# Fitting an antibody to a YlxP-like protein

The surface that this antibody covers on a YlxP-like protein from Thermoactinomycetaceae is mostly strands and loops, with a little helix. Acidic side chains line the strands, arginines project from strand and loop alike, and a tryptophan, a leucine and a valine offer nonpolar footholds among the charges.

Target sequence: MHIGLLDCRCLLPGATSLKDKRRAVKSGLSRIRHRLNLSVAEVGAQDNRRWAELAVAGVGSDRRIVEKELQEAMRLLESVHDLEIVDAEISFL

Starting antibody variable domains: VH: QVQLVQSGAEVKKPGASVKVSCKGSGYTFTDDDMHWVRQAPGQRLEWIGEIDPESGETKYNQKFKGRVTLTVDISASTAYMELSSLRSEDTAVYYCARLIPSSAGIQMIWGQGTLVTVSS VL: DVVMTQSPLSLPVTPGEPASISCRSSQSGLRVPSKRGLNWYLQKPGQSPQLLIYGASNRASGVPDRFSGSGSGTDFTLKISRVEAEDVGVYYCMQGSKNPYTFGQGTKVEIK

All structures and binding effects here come from computation rather than experiment. The prefixes H: and L: mark the antibody's heavy and light chains, and target residues have no prefix. Numbering runs sequentially along each chain, not by an antibody scheme. Each variant is built on and compared with the best design so far, the incumbent.

## H:S103I

What happens when a serine in CDR-H3 becomes isoleucine? H:S103I is predicted to destabilize the complex severely and is dropped. H:Ser103 only grazes Pro13, so there is little contact to lose. A branched, nonpolar side chain may fit poorly here, but the variant yields no reliable structure to show why.

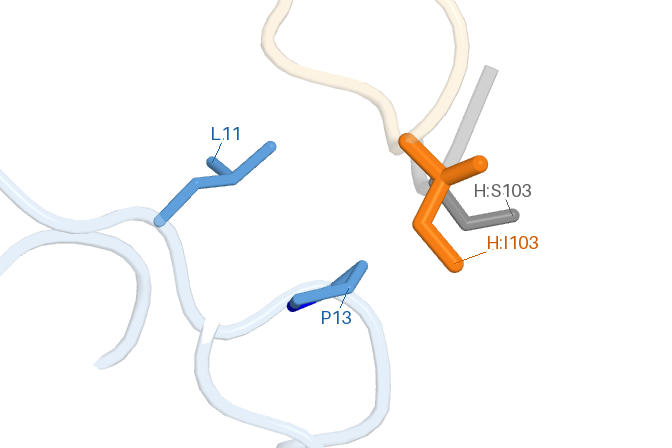
H:S103I beside Leu11 and Pro13, with the old side chain gray, the new one orange and target residues blue. Each close-up shows one of several predicted models, with close polar atoms joined by dashes; the text goes by what most predictions agree on, which may be fewer bonds.

## L:L30W

How does tryptophan fare in place of a CDR-L1 leucine? L:L30W is predicted to impair binding greatly, so the starting design stays. L:Leu30 rests against Glu67 and Ile90, whereas the variant cannot be placed with confidence. The large, rigid indole plausibly needs more room than this site offers.

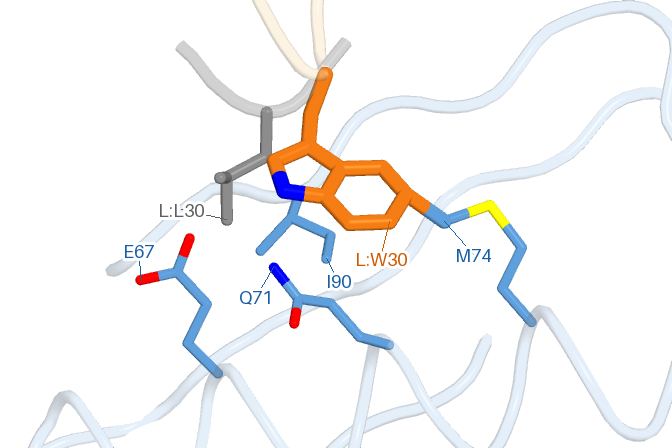
L:L30W with Glu67, Gln71, Met74 and Ile90.

## L:L30H and L:S97A

What about histidine at that position, together with alanine in CDR-L3? L:L30H with L:S97A is predicted to improve binding, and this variant becomes the incumbent.

L:His30 still packs against Ile90, and it hydrogen-bonds to Arg63 and, backbone to backbone, to Ile90. L:Ala97 gives up serine's hydrogen bond to the Val86 backbone and packs against that residue instead, keeping its backbone bond to Arg9 and its contact with Asp87. Elsewhere, H:Leu99 loses its packing against Trp51. This comparison alone cannot tell us which mutation helps.

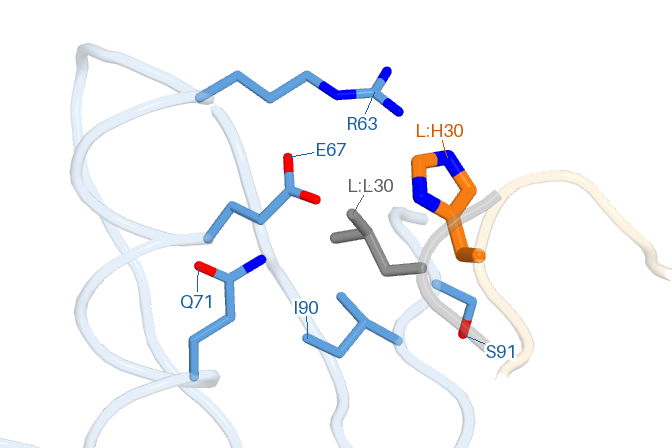
L:L30H with Arg63, Glu67 and Ile90.

## H:E50Y and L:R36Q

What follows when charged residues in CDR-H2 and CDR-L1 both turn neutral? Together, H:E50Y and L:R36Q are predicted to destabilize the complex strongly, and neither is kept. In the incumbent, H:Glu50 forms a salt bridge with Arg9, while L:Arg36 pairs with Glu84 and hydrogen-bonds to the Ile85 backbone. The variant has no dependable binding geometry. Lost charge pairing is a likely cause, though the blame cannot be divided.

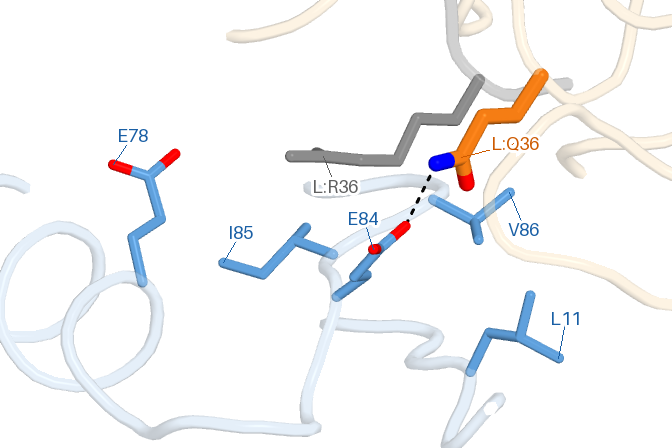
L:R36Q with Glu84, Ile85 and Val86.

## H:S103R and L:P33A

Suppose CDR-H3 gains an arginine while CDR-L1 trades a proline for alanine? H:S103R with L:P33A is predicted to leave binding about the same, so the incumbent stands. H:Arg103 packs against Glu84 and forms a salt bridge with it, where serine only brushes Glu84 and Pro13. L:Pro33 hardly reaches Asp87, and alanine makes no lasting contact. An added salt bridge need not bring a net gain, perhaps because shedding water costs energy, or because the mutations offset each other.

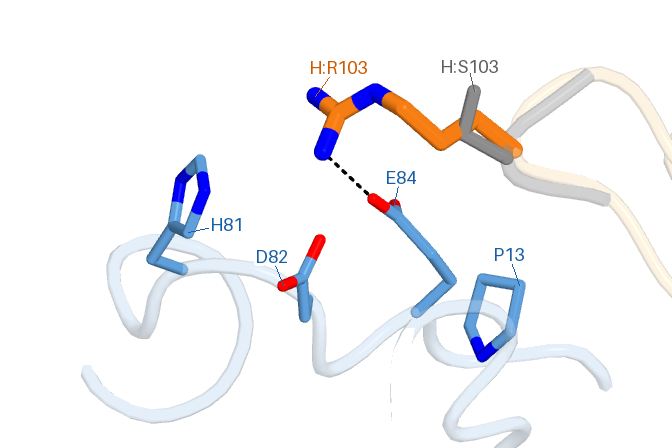
H:S103R with Pro13, Asp82 and Glu84.

## L:R31G

What does replacing a CDR-L1 arginine with glycine do? L:R31G is predicted to impair binding severely and is discarded. L:Arg31 forms a salt bridge with Asp87, and without it no convincing complex emerges. Glycine removes a positive charge facing an acidic strand and may also loosen the loop.

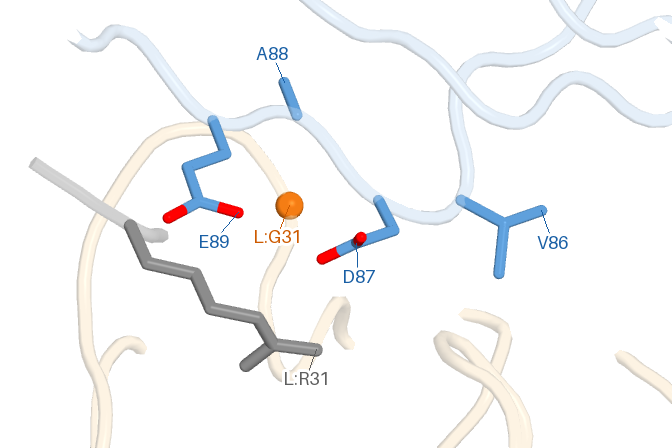
L:R31G laid onto the incumbent's pose, near Val86, Asp87 and Glu89.

## L:N99H

How does histidine compare with asparagine in CDR-L3? L:N99H is predicted to stabilize the complex and is carried forward. L:Asn99 scarcely meets Arg9, but L:His99 both hydrogen-bonds to it and packs against it. A neutral imidazole can accept a hydrogen bond and offers a flat surface, which probably suits arginine's guanidinium group.

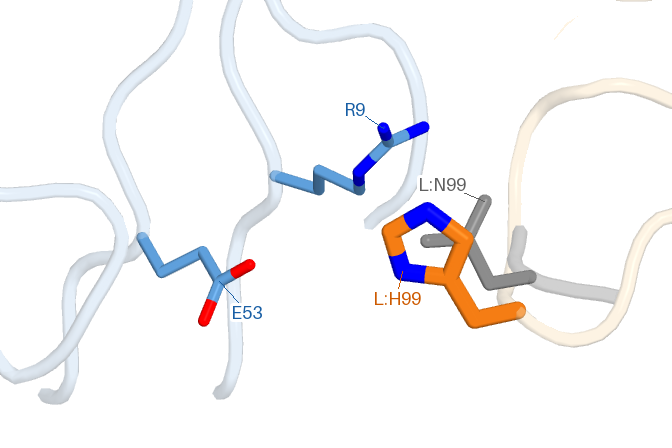
L:N99H with Arg9 and Glu53.

## H:D52S

What if an aspartate in CDR-H2 becomes serine? Predicted binding is essentially unchanged by H:D52S, and the incumbent keeps its aspartate. The salt bridge to Arg50 disappears, H:Ser52 only skims Asn48, and H:Ser103 stops packing against Glu84. This bridge appears dispensable, possibly because other acidic heavy-chain residues lie near Arg50.

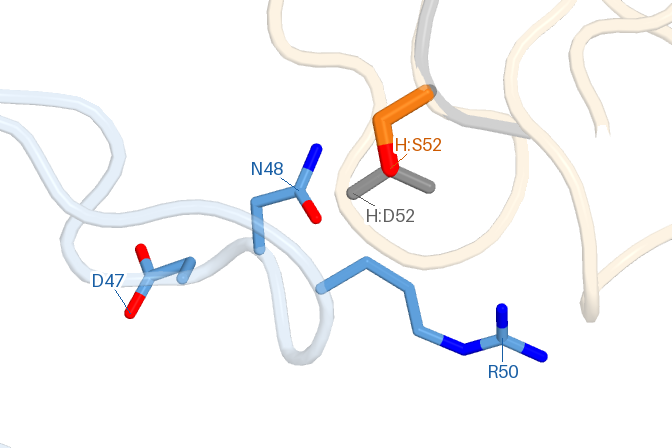
H:D52S with Asp47, Asn48 and Arg50.

## H:L99F

What comes of exchanging a CDR-H3 leucine for phenylalanine? H:L99F is predicted to destabilize the complex greatly and is set aside. The ring packs against Trp51, which leucine hardly touches, and H:Ile106 gains contact with Val86. However, the hydrogen bonds from L:Arg36 to the Ile85 backbone and from the L:Gly96 backbone to Arg9 vanish, as does the packing of H:Ser103 against Glu84. The extra bulk may shift the antibody, buying local contact at the light chain's expense.

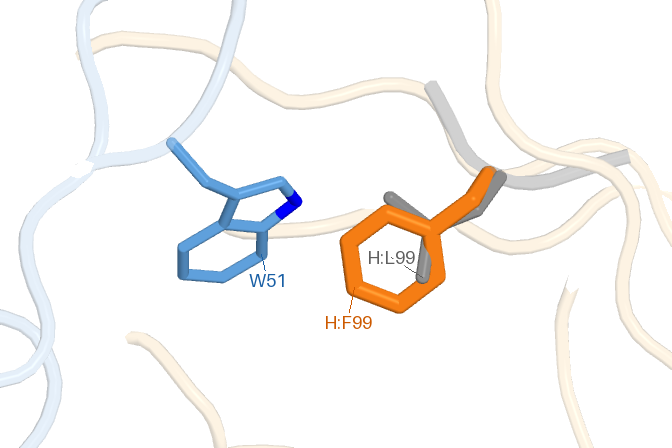
H:L99F beside Trp51.

## L:Y101S

And if a CDR-L3 tyrosine becomes serine, which also carries a hydroxyl? L:Y101S is predicted to impair binding sharply, so tyrosine stays. L:Tyr101 lies against Arg9 and hydrogen-bonds to it, while the variant's placement is uncertain. Serine has no ring to pack with and is probably too short to put its hydroxyl in the same spot.

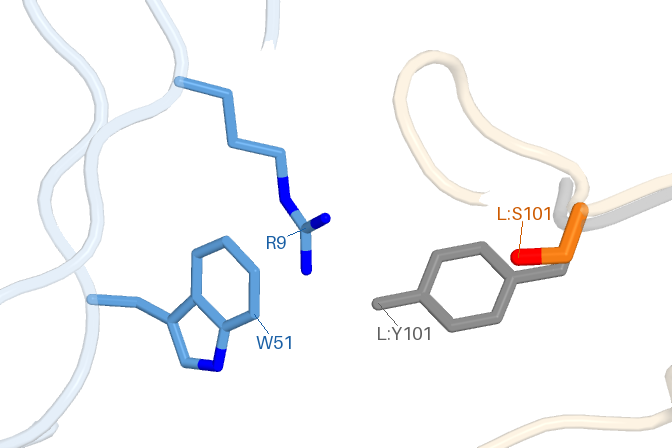
L:Y101S superimposed on the incumbent's pose, with Arg9 and Trp51.

## L:H30L

What happens when the CDR-L1 histidine reverts to leucine? L:H30L makes no appreciable difference to predicted binding, and histidine remains. Leucine loses the hydrogen bonds to Arg63 and Glu67 but packs against Glu67, retaining both the packing and the backbone bond with Ile90. This suggests that L:S97A supplies most of the earlier joint gain, although the comparison now includes L:His99.

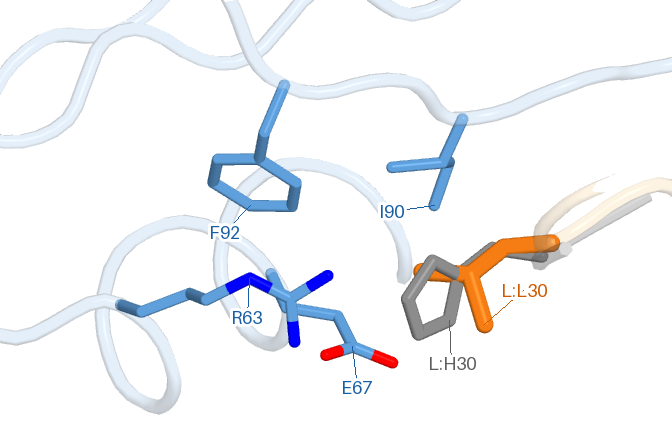
L:H30L with Arg63, Glu67 and Ile90.

## L:A97E

How does glutamate do in place of the CDR-L3 alanine? L:A97E is predicted to destabilize the complex severely and is not adopted. L:Ala97 sits against Val86 with its backbone bonded to Arg9, and the variant settles into no trustworthy arrangement. Glutamate is longer than either alanine or serine and brings negative charge near Asp87, so crowding and repulsion are both plausible.

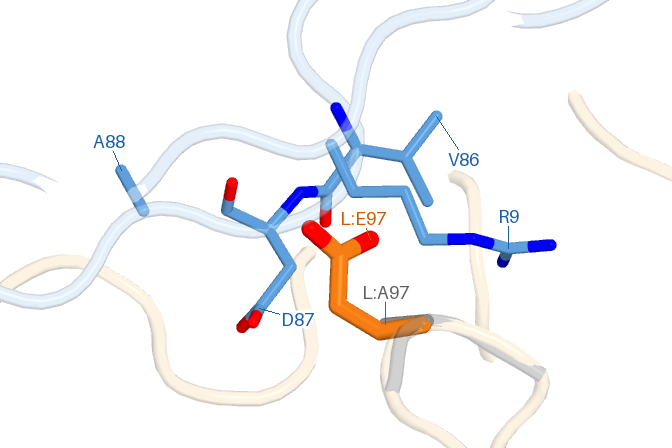
L:A97E overlaid on the incumbent's pose, with Arg9, Val86 and Asp87.

## H:S55W

What is the effect of enlarging a CDR-H2 serine to tryptophan? H:S55W is predicted to impair binding, and the incumbent holds. H:Ser55 makes only glancing contact with Asp47, whereas tryptophan packs against Leu18 and Asp47 and hydrogen-bonds to the Asp47 backbone. These added contacts do not explain the decline.

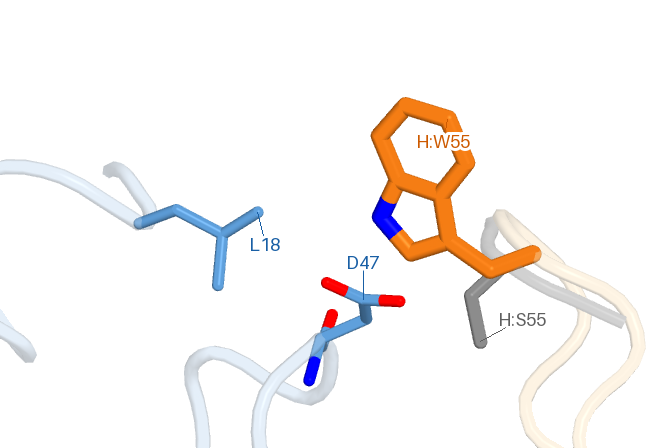
H:S55W with Leu18 and Asp47.

## L:K98I

Suppose a CDR-L3 lysine gives way to isoleucine? L:K98I is predicted to impair binding greatly, so lysine is retained. L:Lys98 forms a salt bridge with Glu89, and the variant has no well-defined bound position. A branched hydrocarbon cannot pair with a carboxylate, which probably makes it a poor match for this acidic strand.

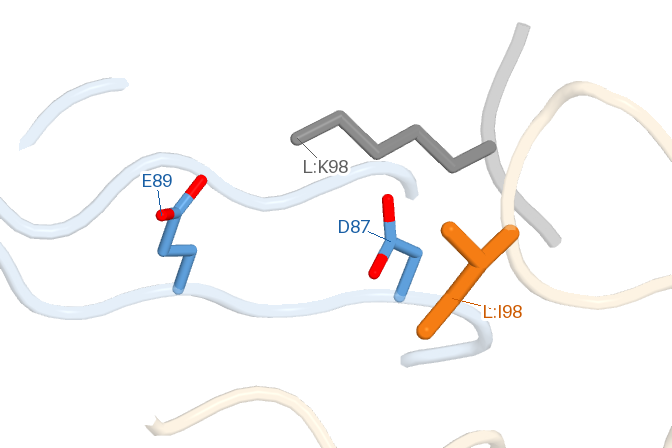
L:K98I with Asp87 and Glu89.

## H:P101V

How does valine compare with proline in CDR-H3? H:P101V is predicted to stabilize the complex, giving a new incumbent. Proline packs against Leu11 and Arg50, while valine keeps Leu11 and exchanges Arg50 for Pro13 and Trp51. A better fit to this nonpolar patch probably outweighs the losses in CDR-L1, where L:His30 no longer hydrogen-bonds to Arg63 or the Ile90 backbone, and L:Val32 loses its backbone bond with Ala88.

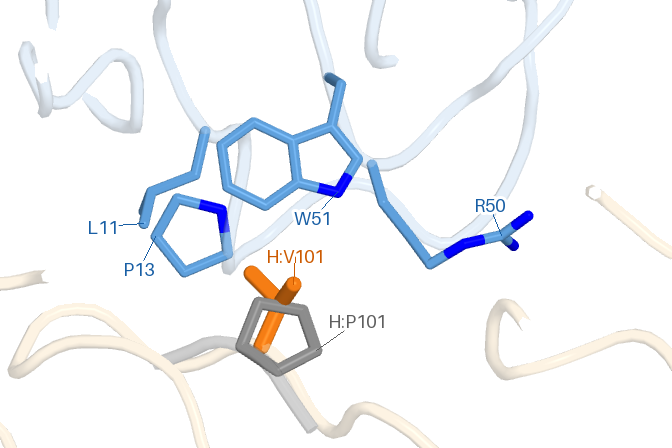
H:P101V with Leu11, Pro13, Arg50 and Trp51.

## The resulting design and what the target favors

The best design overall carries H:P101V, L:L30H, L:S97A and L:N99H. Together they are predicted to improve binding greatly over the start, and the interface is modelled with confidence.

Final sequences: VH: QVQLVQSGAEVKKPGASVKVSCKGSGYTFTDDDMHWVRQAPGQRLEWIGEIDPESGETKYNQKFKGRVTLTVDISASTAYMELSSLRSEDTAVYYCARLIVSSAGIQMIWGQGTLVTVSS VL: DVVMTQSPLSLPVTPGEPASISCRSSQSGHRVPSKRGLNWYLQKPGQSPQLLIYGASNRASGVPDRFSGSGSGTDFTLKISRVEAEDVGVYYCMQGAKHPYTFGQGTKVEIK

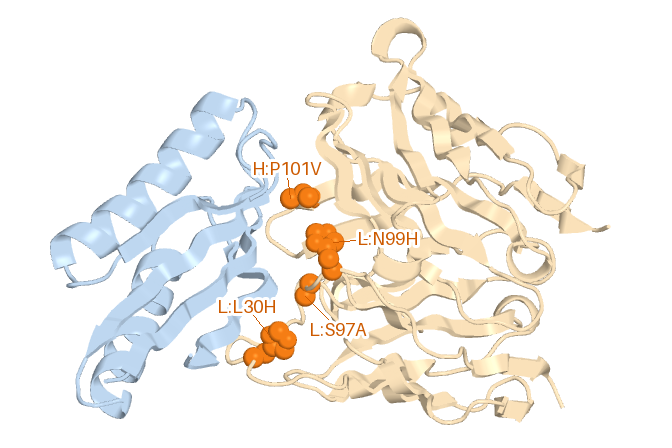
The whole final complex, with the target pale blue, the antibody pale orange and side chains that differ from the start as orange spheres.

The predictions favor surrounding Arg9 with rings that can also hydrogen-bond, L:His99 and L:Tyr101, supported by the backbones of L:Gly96 and L:Ala97. Along the acidic strand they favor positive charge: L:Lys98 opposite Glu89 and probably L:Arg36 opposite Glu84, although the latter is changed only as part of a pair. L:Arg31 also seems worth keeping, even though its bridge to Asp87 is not among the final contacts.

The nonpolar footholds appear to suit modest aliphatic side chains, with H:Val101 against Leu11, Pro13 and Trp51, H:Ile106 against Trp51, and L:Ala97 against Val86. Acidic H:Asp31, H:Asp33 and H:Asp52 meet the loop from Asn48 to Arg50, though serine serves about as well as H:Asp52, and H:Lys59 pairs with Glu53.

The predictions disfavor large aromatics at L:30, H:55 and H:99, isoleucine at H:103 and glutamate at L:97. They favor a binder that encloses Arg9, matches the acidic strand with basic residues and covers the nonpolar patch without excess bulk.